Target, a DUF3558 domain-containing protein from an unclassified Rhodococcus: MSVTRWWVAGLVGVLASVAGCGGATEGAPIAESSTSSVVATPVADEPWDPCTIPDSAVEAAGLDVESKSTNLFGDAPLSTEWKTCIWTDPDPGSWYFLGVFSGFHTLNDLQSNDRFGQFTKVDELGGYEFLRADRPSGRSCGFALEVEQGLVYFVLDTMGSEEPQGDPCVEIMRIAGSLHSSLPPAAS

Starting design, a 66-residue minibinder: GFSPGQQETLRKVQEAIERLKRFMEEKGLLDDPEARKALKKLEILYQTLVNMFSQMTEEEKRRLDQ

The site combines a hydrophobic patch on the target's strands (I86, F97, F101, Y153, V155) with loops bearing L72, F73, W82, R132, R135 and M159 to E162. The binder meets it mainly through helix 2. All structures and binding outcomes here are computed, and none is measured. Each mutant is compared with the baseline, the best design up to that point.

The first mutant combines E34M and I44V in helix 2. E34 grazes target T4, and I44 rests against target F97 and M159. Should these edits be adopted, the target is predicted to be held more weakly. No reliable pose emerges. Valine may underfill the hydrophobic contact, but the edits cannot be separated.

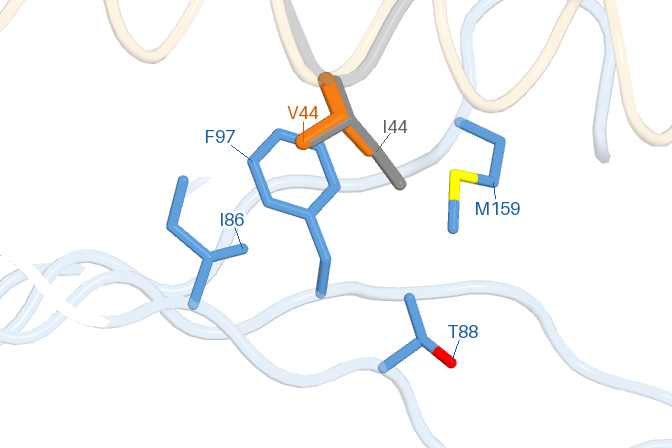
I44V near target I86, T88, F97 and M159, with the old side chain gray, the new one orange and target residues blue. Here and below, any dashes link polar atoms that lie close in one sampled model; the discussion ignores those that don't recur across predictions.

L42V shortens a helix 2 residue that leans on target L15. The binder carrying it roughly matches the baseline in predicted binding. V42 only brushes target L15 and V18, suggesting that this contact contributes little.

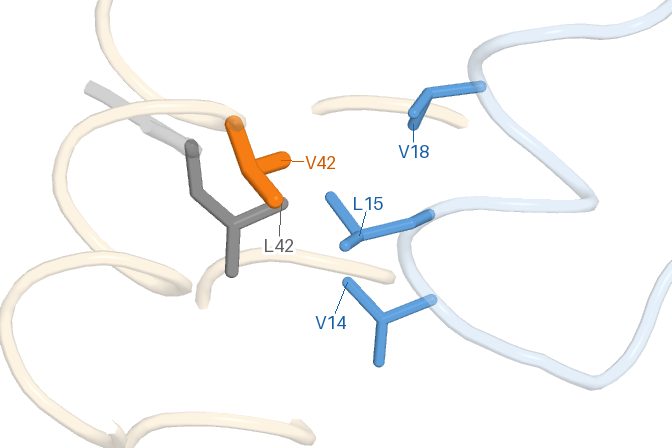
L42V near target V14, L15 and V18.

E43A is paired with Q55K. E43, in helix 2, hydrogen-bonds to the target's G160 and S161 backbone and the S161 side chain. Q55, in the following loop, sits against target W82, L110, F116 and Y153. This mutant is predicted to bind less tightly than the baseline. Its pose is uncertain. Alanine cannot make the side-chain hydrogen bonds, and lysine brings charge to a largely hydrophobic pocket, so either could be responsible.

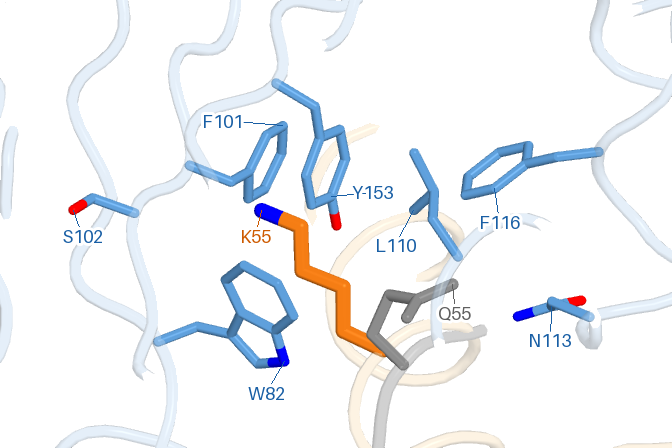
Q55K, laid onto the earlier design's pose, near target W82, L110, F116 and Y153.

A38F and E43L change a helix 2 residue with no steady target contact and the glutamate at the target's G160 loop. With both applied, predicted binding is greatly reduced. The binder finds no dependable placement. Leucine offers the loop no polar partner, although the added bulk at position 38 may also matter.

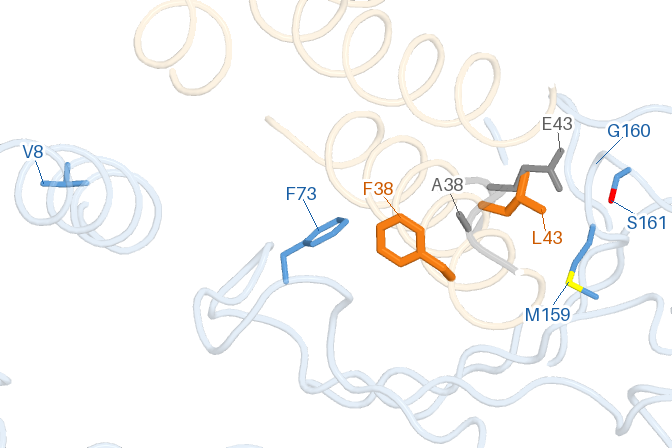
E43L and A38F near target F73, M159, G160 and S161.

E43N alters the same glutamate, while L49P replaces a helix 2 leucine lying on target F73. For this mutant, binding is expected to decrease relative to the baseline. No pose is well defined. Asparagine is shorter than glutamate and uncharged, and proline probably disturbs the helix.

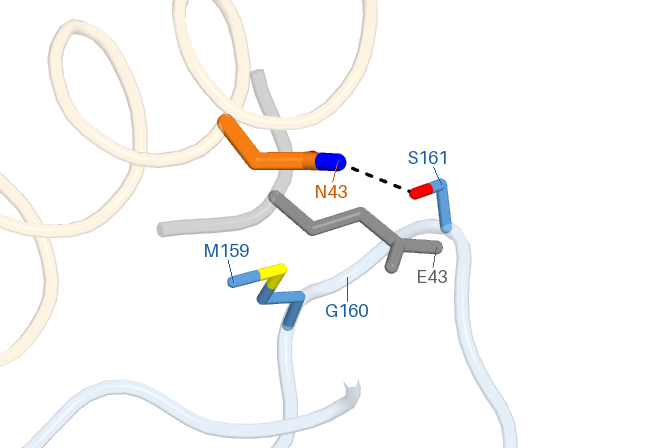
E43N near target M159, G160 and S161.

E43L next accompanies Q47Y. Besides the loop-binding glutamate, this changes a helix 2 glutamine that touches target F97, R135 and D157 and hydrogen-bonds to R132. Should the pair be adopted, a weaker hold is predicted. The placement is unresolved, and lost hydrogen bonds or crowding by tyrosine are both plausible causes.

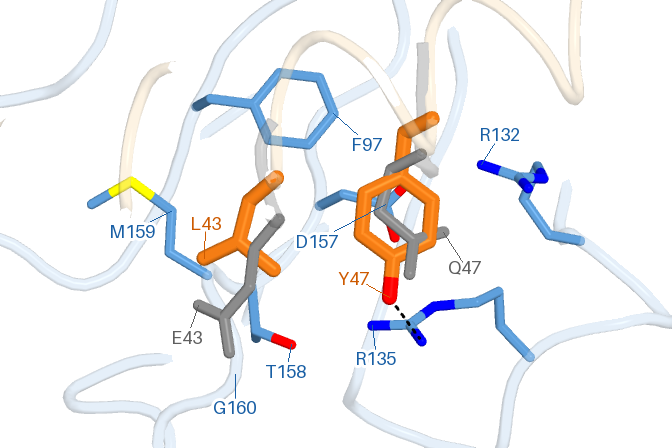
Q47Y and E43L near target F97, R132, R135, D157 and G160.

F2D and N51F come together. F2, near the binder's N terminus, lies on target R115. N51, in helix 2, contacts target F101 and V155 and hydrogen-bonds to Y153 and D157. The resulting binder is predicted to perform about as well as the baseline. D2 forms a salt bridge with R115, and F51 settles among target F101, F116, R132 and V155. Hydrophobic contact may offset the lost hydrogen bonds.

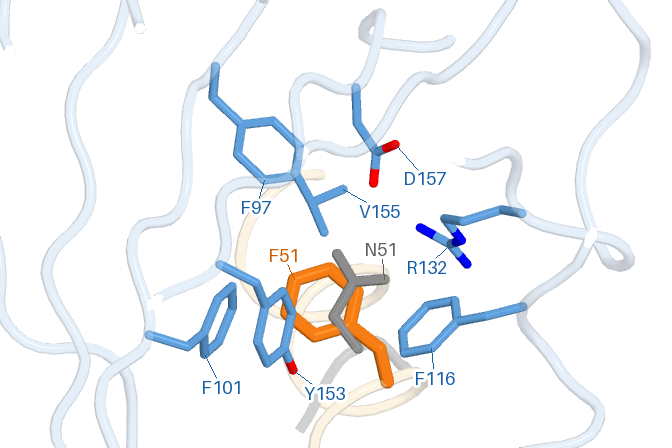
N51F near target F101, F116, R132, V155 and D157.

R36M and E43D alter a helix 2 salt bridge to target E162 and the neighboring hydrogen bonds to G160 and S161. This mutant is modelled to bind less tightly than the baseline. It yields no trustworthy pose. Aspartate keeps the charge but may lack the reach, while methionine removes the salt bridge.

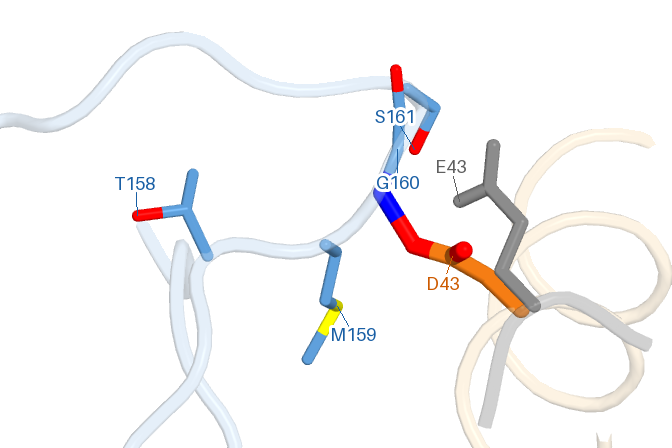
E43D near target M159, G160 and S161.

F2Y and L49I modify the binder's contacts with target R115 and F73, respectively. With these edits applied, predicted binding is roughly maintained. Y2 adds a hydrogen bond to R115, and I49 reaches target L78 as well as F73. Both preserve side-chain character, which may explain the tolerance.

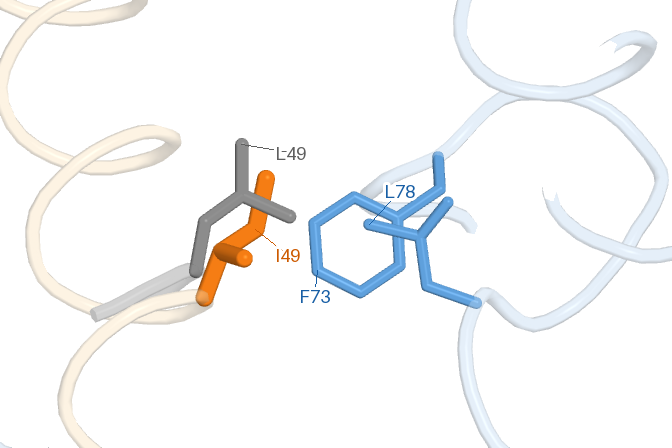
L49I near target F73 and L78.

K40L is combined with N51F. K40, in helix 2, hydrogen-bonds to target S94 and lies along M159, while N51 sits over the target's strands. Binding is expected to fall far below the baseline. No credible pose is found. Because N51F is tolerated alongside F2D, suspicion falls on losing the polar group at position 40, though K40L is not tested alone.

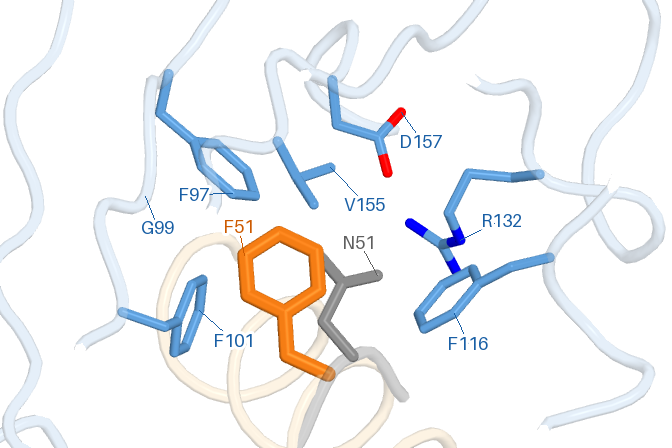
N51F near target F97, F101, F116 and V155.

T48L enlarges a helix 2 residue facing target L72, I86 and F101, and M56W changes a loop residue without steady contacts. Should both be adopted, the target is predicted to be held more weakly. L48 adds target L78 and W56 gains no lasting partner, but binder N51 loses its hydrogen bonds to Y153 and D157. The extra bulk may unsettle the neighboring fit.

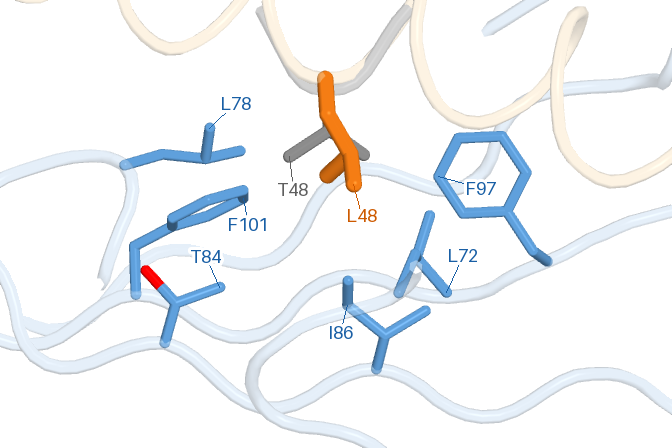
T48L near target L72, L78, I86 and F101.

M52T and S54Y lie at the end of helix 2. M52 touches target L78 and S79, and S54 meets target N113, R115 and F116. This binder is about level with the baseline in predicted binding. Y54 gains a hydrogen bond to target D134, whereas T52 only skims F73 and S79. Gains and losses may cancel.

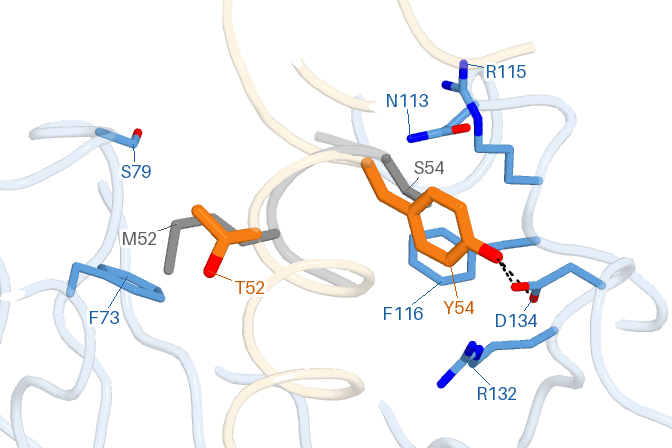
S54Y and M52T near target F73, S79, R115, F116 and D134.

Q47E changes the glutamine hydrogen-bonded to target R132, and M56V changes the loop methionine that lacks a steady partner. The mutant is predicted to bind more tightly than the baseline, and both edits are carried forward. E47 makes a salt bridge with R132 and stays against F97 and R135, while V56 makes no lasting contact. The two arginines probably favor an acid despite nearby target D157, although a contribution from M56V is not excluded.

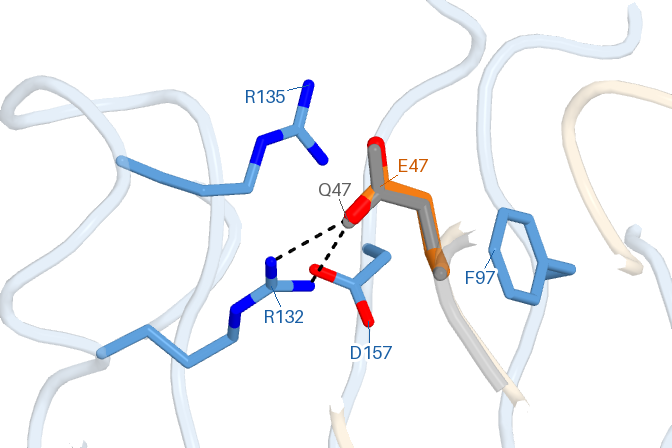
Q47E near target F97, R132, R135 and D157.

Q55V replaces the loop glutamine, which in the new baseline touches target W82 and Y153 and hydrogen-bonds to the latter. With this edit applied, computed binding is enhanced, and the edit joins the baseline. V55 gives up that hydrogen bond but contacts target W82, D109, L110 and Y153. The gain belongs to this single edit, probably because a compact nonpolar side chain suits the pocket.

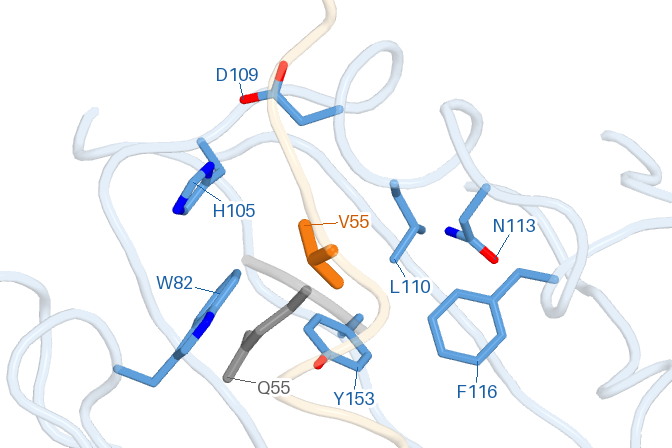
Q55V near target W82, D109, L110 and Y153.

K40H and L45Q both fall in helix 2. K40 now contacts target M159 and forms a salt bridge with E162, while L45 lies on target L72, F73 and L78. Binding is expected to increase relative to the baseline, and both edits are kept. H40 hydrogen-bonds to E162, and Q45 to the F73 backbone. The pose also shifts, bringing binder K37 into a salt bridge with target D91 and binder T9 onto P77. The benefit may come from either edit through these new contacts.

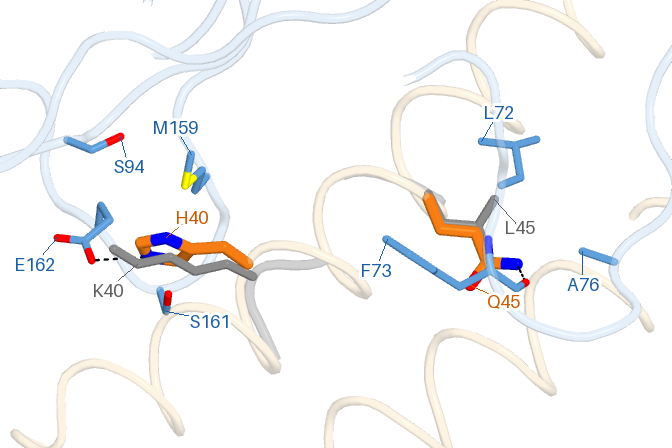
K40H and L45Q near target L72, F73, M159 and E162.

The best design overall carries K40H, L45Q, Q47E, Q55V and M56V. Its modelled interface is well defined, and it is predicted to bind far better than the start.

Final design: GFSPGQQETLRKVQEAIERLKRFMEEKGLLDDPEARKALHKLEIQYETLVNMFSVVTEEEKRRLDQ

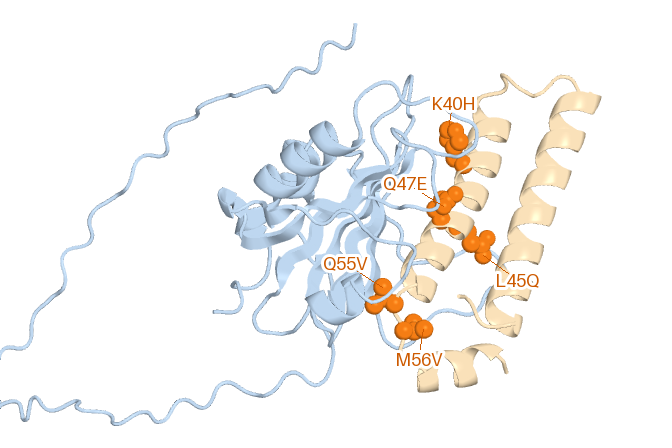
The final complex, with the target pale blue, the binder pale orange and side chains that differ from the start as orange spheres.

For this target, the predictions favor a helix that covers the hydrophobic patch with binder I44, T48 and M52, followed by a compact nonpolar residue at 55 against target W82 and L110. Around this core, they favor glutamate at 47 for target R132 and R135, hydrogen-bond donors at 36 and 40 for E162, and a side chain at 45 that can bond to the F73 backbone. Binder E43 is best retained for the S161 loop, since every mutant replacing it is predicted to bind worse, though each carries a second edit. Positions 2, 42 and 54 appear tolerant, and 51 can accommodate asparagine or phenylalanine. With the same caveat about paired edits, the predictions argue against leucine at 40, a smaller residue at 44, bulk at 47 or 48, lysine at 55 and proline within helix 2.